# Designing a minibinder against a MutS domain

The target is a MutS_I domain-containing protein from Desulfonema magnum, and the sequence used here may be just one domain of it.

Target: MLLTVPPFPVKLVTRYNELKQEAPDCVLLMQVGAFMQVMNDDARAVSEITGLKLQMFGDADDPVVLGGFPKSGMDKYVGRLVRAGRSVAIAPPG

Starting binder, 88 residues: SLSVEFDRLMDDPEKGVVFADIDDPNGNARVMAFDKKTKEVSEVSPDDPDVVKAVENGGGMDPENASEEELEIMRRAIAAVTALVLAQ

Backbone model:
């Protein structure tokens, strides 16, 4: 019964995917609360470049891959991504 | 609307704490710590080393893959954080 505990809901994944369609060639960093989040292929790219550890959630056959870091760490992560040749897109809250 | 939105819960089993990344009723992003033993809630900085470690190490709690024990912890944390924030 998960009806009363909705902290990582479909809405965040949906929003990430919608924004990604507008910046398909960028690593998308989406702000959620006090943290920046990356998902799926972008999460894997950030992990490979920076060592950020990832979490899998949702359906085991088709999980969402998630990485996150504090907003205050943005310059560090963006710097590493840019030096690795990646373009970065930043989405503010909401 | 007087609601607390929960963006993510992160478990720190070593410290016995659940961190909650929330948006309070005024739209402010805050991080709250729920102590599993004492059931007390306090506010912590998003830059707190334990919080940063939990986020960067993939410590998020996943309701779809949580045990019943984890779900109960999440429910208790959500209720306690909500009660504290709305009382302010």

The site includes the target's strand residues V32, F35, F57, G68, F69 and P70, neighboring loops, and a proline-rich stretch near the N-terminus. The binder meets it with three strands, two helices and their connecting loops. All structures and effects on binding described here are computed estimates, untested by experiment.

Each mutant is built on the running best, the top design so far, and compared with it. Replacements always refer to binder positions.

## Strand 1 and the edges of the site

The first mutant combines R8E, N57G and E64K. In the starting binder, R8 on strand 1 rests against target F8, N57 on helix 1 against target K53, and loop residue E64 against target G58. In silico, the mutant's affinity improves over the starting design, and it becomes the running best.

K64 keeps the contact with target G58 and adds a salt bridge to target D59, while binder R75 now reaches target V5. E8 only grazes target Q37 and L66, and G57 hardly meets target K53. Placing a positive charge beside an aspartate is a plausible source of the gain, though the three replacements are not tested separately.

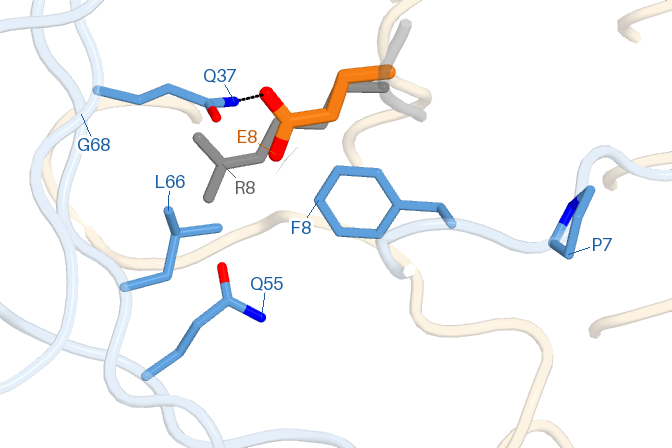
R8E near target F8, Q37 and L66, with the old side chain in gray, the new one in orange and target residues in blue. Throughout, dashed lines are the polar contacts of just the one model drawn; the text follows the consensus of the predictions, so the two can differ.

F6L changes a strand 1 phenylalanine that only brushes target P6. Evaluated for its predicted effect on binding, the replacement is strongly unfavorable. The mutant has no reliable modelled position on the target. So faint a contact cannot explain this, but the ring may support the binder's own fold.

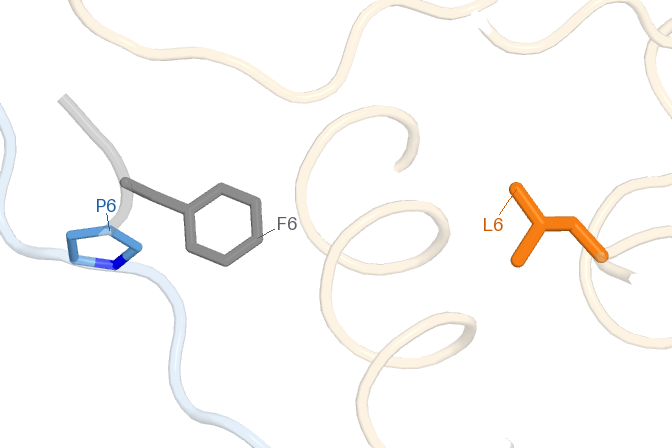
F6L, overlaid on the earlier design's pose, beside target P6.

## Helix 1 and the following loop

V52L lengthens a helix 1 side chain that sits against target P70. If it is made, binding is likely to be much poorer. L52 still touches that proline, so no lost contact accounts for the result. Perhaps the longer side chain keeps the helix from seating closely.

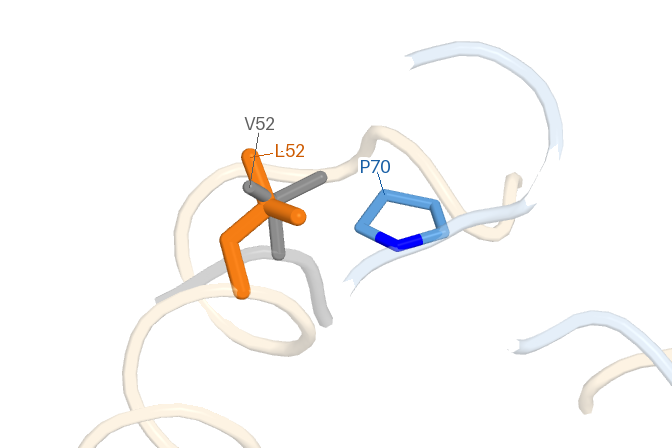
V52L next to target P70.

D62G removes a loop side chain that lies against target F57, at a position that hydrogen-bonds to the backbone of target G58. In this mutant, the binder's predicted hold on the target is far weaker.

G62 scarcely reaches target F57. Binder M61 moves against target F57 and L66, but three neighbors lose interactions: P63 with target V5, K64 with target D59, and N65 with the target G58 backbone. The aspartate probably organizes the whole loop, which a flexible glycine cannot do.

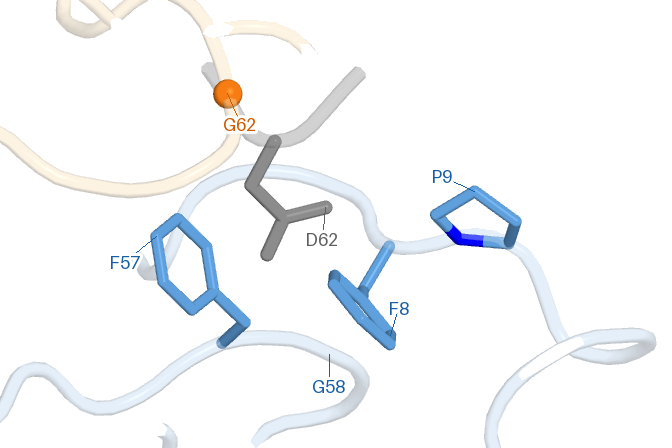
D62G with target F8, P9, F57 and G58.

G59R adds a long, charged side chain at a loop position in marginal contact with target Q55. Computationally, the mutant binds favorably compared with the running best and takes its place. R59 is equally marginal at target Q55, so the contacts do not explain the gain. A less flexible loop or a change in overall charge could contribute.

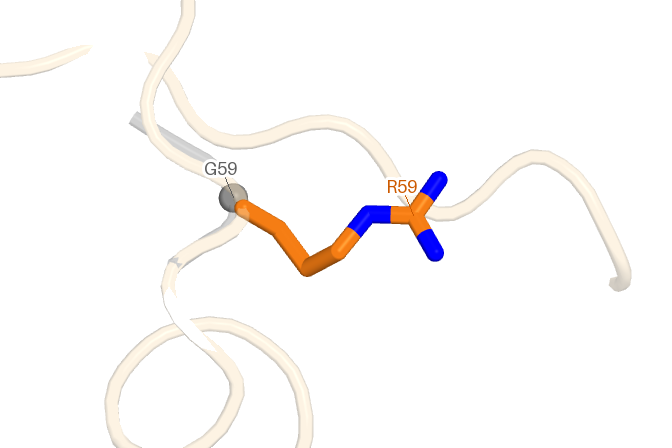
G59R, with no target residue near enough to be drawn.

The next mutant carries E56Q, D62E and R75L. On helix 1, E56 nestles against target L52, F69 and P70, hydrogen-bonds to target Y77, and shares a backbone hydrogen bond with target K53. D62 holds target F57 and G58, and R75 on helix 2 touches target L3. Predicted binding is greatly diminished.

No dependable complex emerges. Glutamine removes the charge at 56 and glutamate lengthens the side chain at 62, so either could upset a closely fitted polar contact. The loss of R75 may also matter.

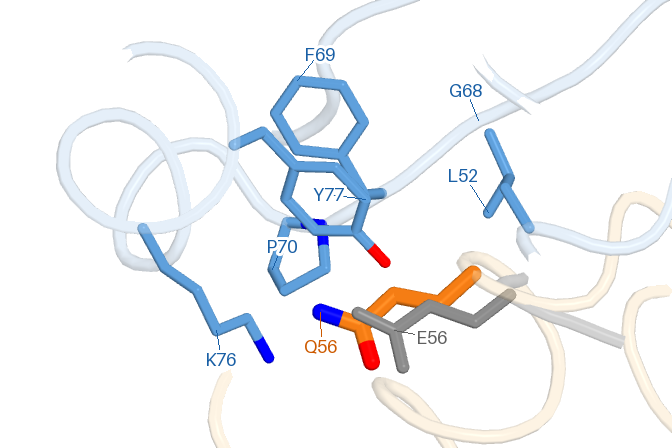
E56Q, superimposed on the earlier pose, among target L52, F69, P70 and Y77.

V51I, V52W and G60Y together add bulk. Binder V51 touches target F35, V52 touches target P70, and G60 makes a backbone hydrogen bond to target Q55. In silico, affinity declines sharply relative to the running best.

All three contacts survive, with W52 also reaching target G73 and Y60 lying against target Q55, F57 and L66. However, binder E56 leaves target P70 and binder K64 leaves target G58. The added bulk may displace established contacts, which would agree with V52L.

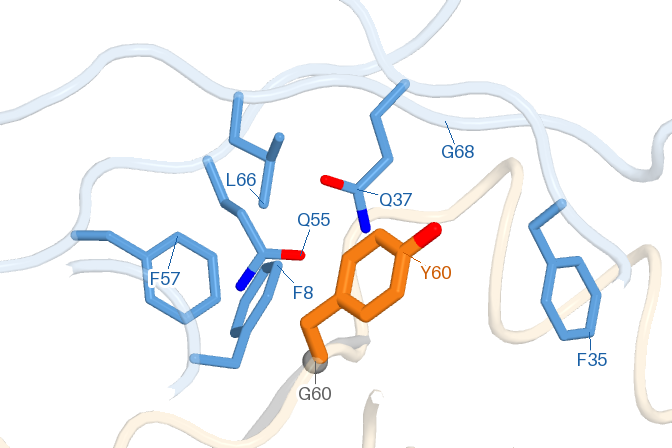
G60Y near target Q55, F57 and L66.

## The binder's strands and peripheral contacts

D21N is combined with S45D and E70K. On strand 2, D21 touches target G33 and F35 and hydrogen-bonds to the backbone of target A34. Binder S45 and E70 have no persistent target contact. The predicted effect on binding is strongly unfavorable.

N21 bonds to the backbones of both target V32 and A34, while the other two positions stay unengaged. But the binder shifts: its D62 and N65 lose their bonds to target G58, and its M74 leaves target V5. An extra local hydrogen bond apparently cannot offset a changed placement, whichever replacement causes it.

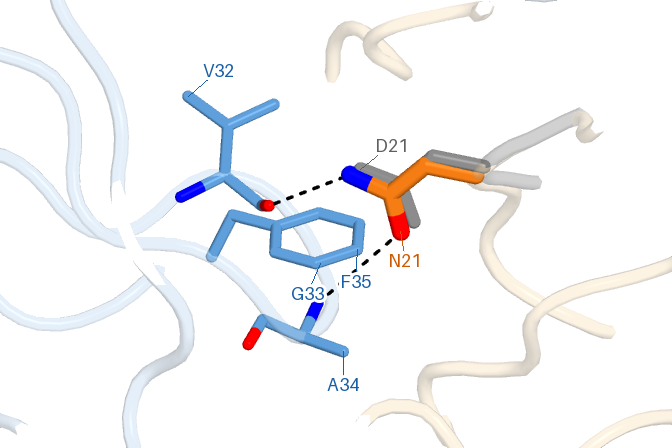
D21N beside target V32, G33, A34 and F35.

P46M and E56K replace a loop proline resting on target A34 and the glutamate bonded to target Y77. If both are made, binding is likely to be far poorer. The mutant finds no trustworthy placement. Lysine brings a positive charge near target K76 and cannot accept a hydrogen bond through its side chain, while losing proline may loosen its loop. Either could be responsible.

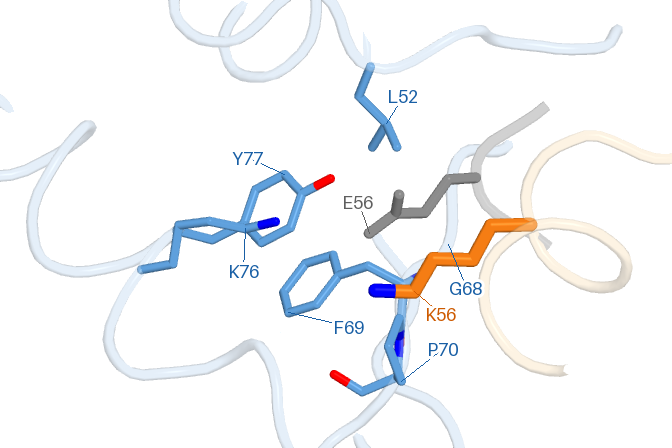
E56K, laid onto the earlier pose, near target F69, P70, K76 and Y77.

The next replacements are E8T, V31S and L71D. Binder E8 skims target Q37, Q55 and L66, V31 on strand 3 presses on target F35, and L71 on helix 2 lightly meets target V5. The mutant's modelled hold on the target is much weaker.

T8 just reaches target Q37, S31 hardly touches target F35, and D71 has no lasting contact. Binder P46 gains target F35, but M10 loses it, and binder D21 and A29 lose interactions with target A34. Polar side chains are probably poor partners for the nonpolar target F35 and V5, although no single replacement can be blamed.

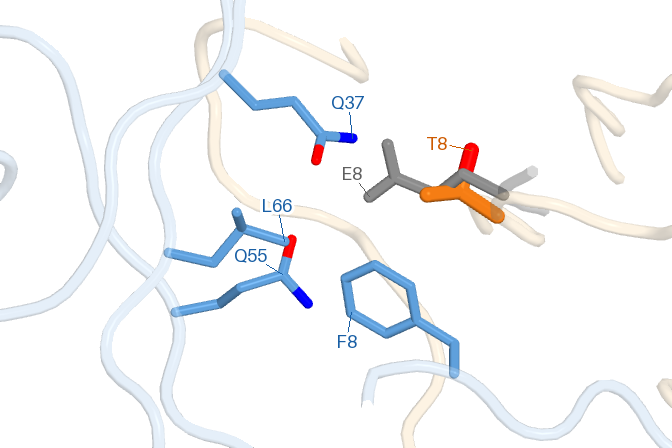
E8T with target F8, Q37, Q55 and L66.

D62Q and R75I alter the aspartate at target F57 and G58 and the arginine at target L3. Computationally, this mutant binds very unfavorably compared with the running best.

Q62 touches target P9 and F57, I75 touches target L3 and V5, and binder F6 also gains target V5. Yet position 62 and binder N65 no longer bond to target G58, binder K64 leaves that residue, and binder I78 leaves target V5. As with D62G, a disturbed loop is a likely cause.

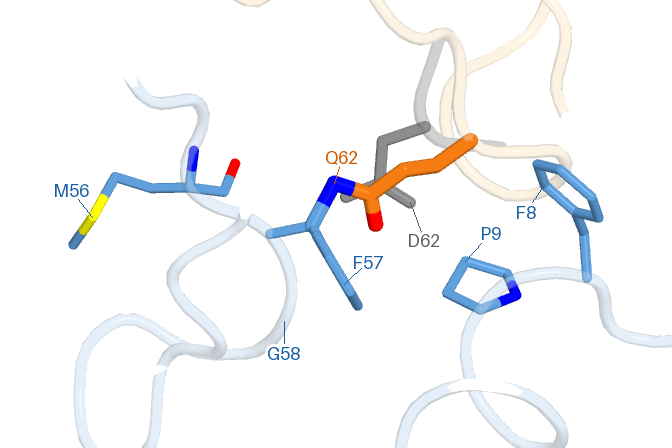
D62Q near target P9, F57 and G58.

S3T and D7H change a loop serine with no stable target contact and a strand 1 aspartate lying against target V32. Predicted binding is enhanced, and the mutant becomes the running best.

T3 remains unengaged, H7 keeps the contact with target V32, and binder P63 gains target P7. A largely neutral ring may suit valine better than a carboxylate does, but a contribution from S3T cannot be excluded.

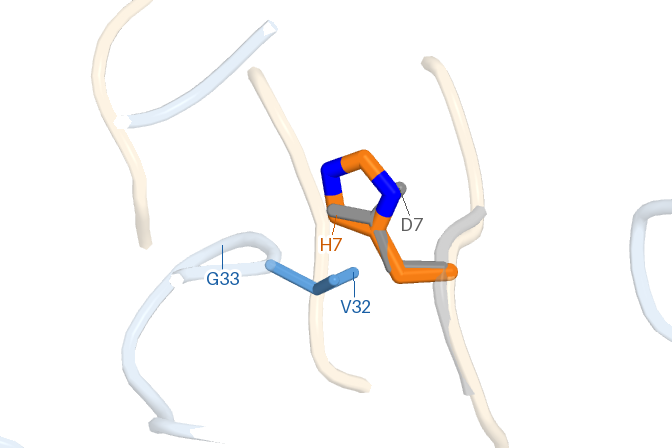
D7H beside target V32 and G33.

## The central contacts and their neighbors

V55L changes the helix 1 valine that fits against target F35, G68 and F69. In silico, affinity falls far below that of the running best, and no convincing bound arrangement is found. Since leucine is also hydrophobic, the likely problem is shape: there may be little room for a larger side chain against target G68.

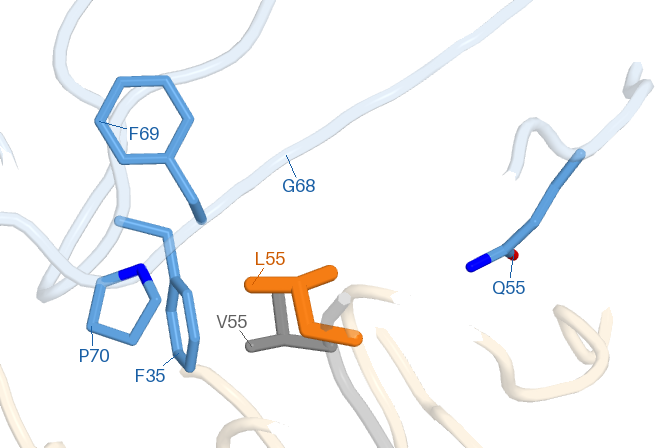
V55L, overlaid on the earlier pose, near target F35, G68 and F69.

V55I alters the same valine, accompanied by D62N at the target F57 and G58 contact and by E68G, at a helix 2 position with no regular target partner. The computed effect on binding is strongly unfavorable.

I55 keeps all three of valine's contacts, binder E8 bonds to target Q37, and binder E56 packs against target Y77. G68 in the binder remains unengaged. N62 still touches target F57 but loses the bond to target G58, and binder K64 and N65 also let go of that glycine. This resembles D62Q, although crowding at 55 or a helix weakened by glycine may contribute.

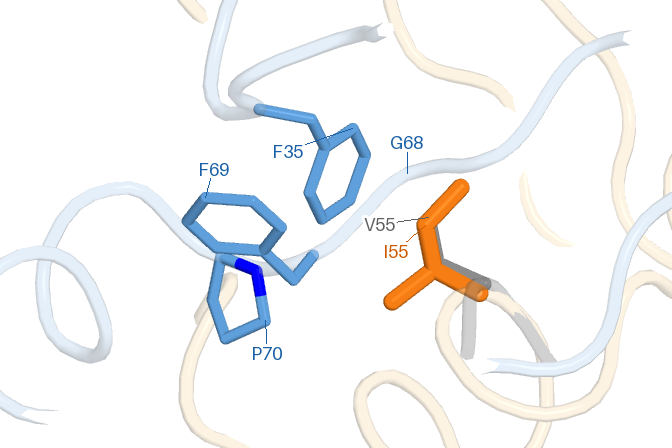
V55I against target F35, G68, F69 and P70.

E56K and D62F replace the acidic residues bonded to target Y77 and G58, respectively. With both made, binding is likely to be much poorer. The complex cannot be modelled with confidence, plausibly because neither new side chain can accept a hydrogen bond as a carboxylate does.

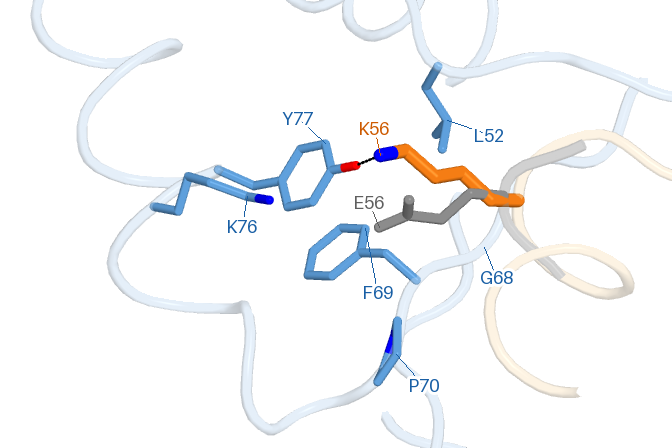
E56K among target L52, F69, P70, K76 and Y77.

H7R and P46M change the binder residues touching target V32 and A34, respectively. The mutant's predicted hold on the target is far weaker, and its placement is uncertain. A long, charged arginine may suit target V32 poorly. P46M also appears in an earlier mutant with a large predicted loss, but is never tested alone.

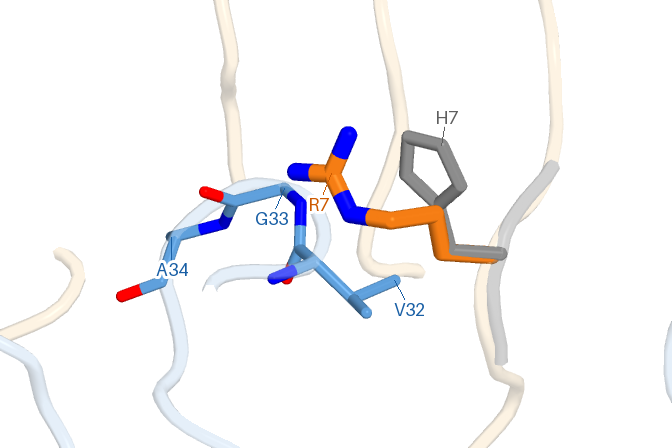
H7R, superimposed on the earlier pose, beside target V32, G33 and A34.

## The complete interface

The best design overall carries S3T, D7H, R8E, N57G, G59R and E64K. It is predicted to bind far better than the starting binder, with a confidently modelled interface.

Final binder: SLTVEFHELMDDPEKGVVFADIDDPNGNARVMAFDKKTKEVSEVSPDDPDVVKAVEGGRGMDPKNASEEELEIMRRAIAAVTALVLAQ

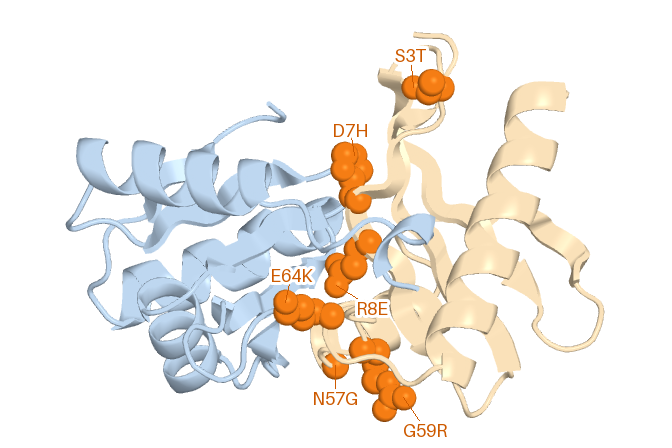
The final complex, with the target in pale blue, the binder in pale orange and side chains that differ from the start as orange spheres.

The predictions favor a compact, nonpolar center. Binder M10, V31, V51 and V55 surround target F35, and V52 meets target P70. Valine is preferred at 52 and 55, where leucine alone brings a large predicted loss. Binder L71, M74 and I78 form a second hydrophobic patch, joined by R75, at target V5.

Around these patches, the models favor keeping binder D21 at the target A34 backbone, E56 at target Y77, and especially D62, which with N65 holds the target G58 backbone. The evidence for D21 and E56 comes only from combined replacements. Gains accompany a lysine at 64 facing target D59, a histidine at 7 against target V32, and an arginine at 59.

On these predictions, it is best to keep binder F6 and P46, and to avoid extra bulk on the contact face of helix 1, polar replacements facing target F35, and new contacts that come at the expense of the loop at target G58.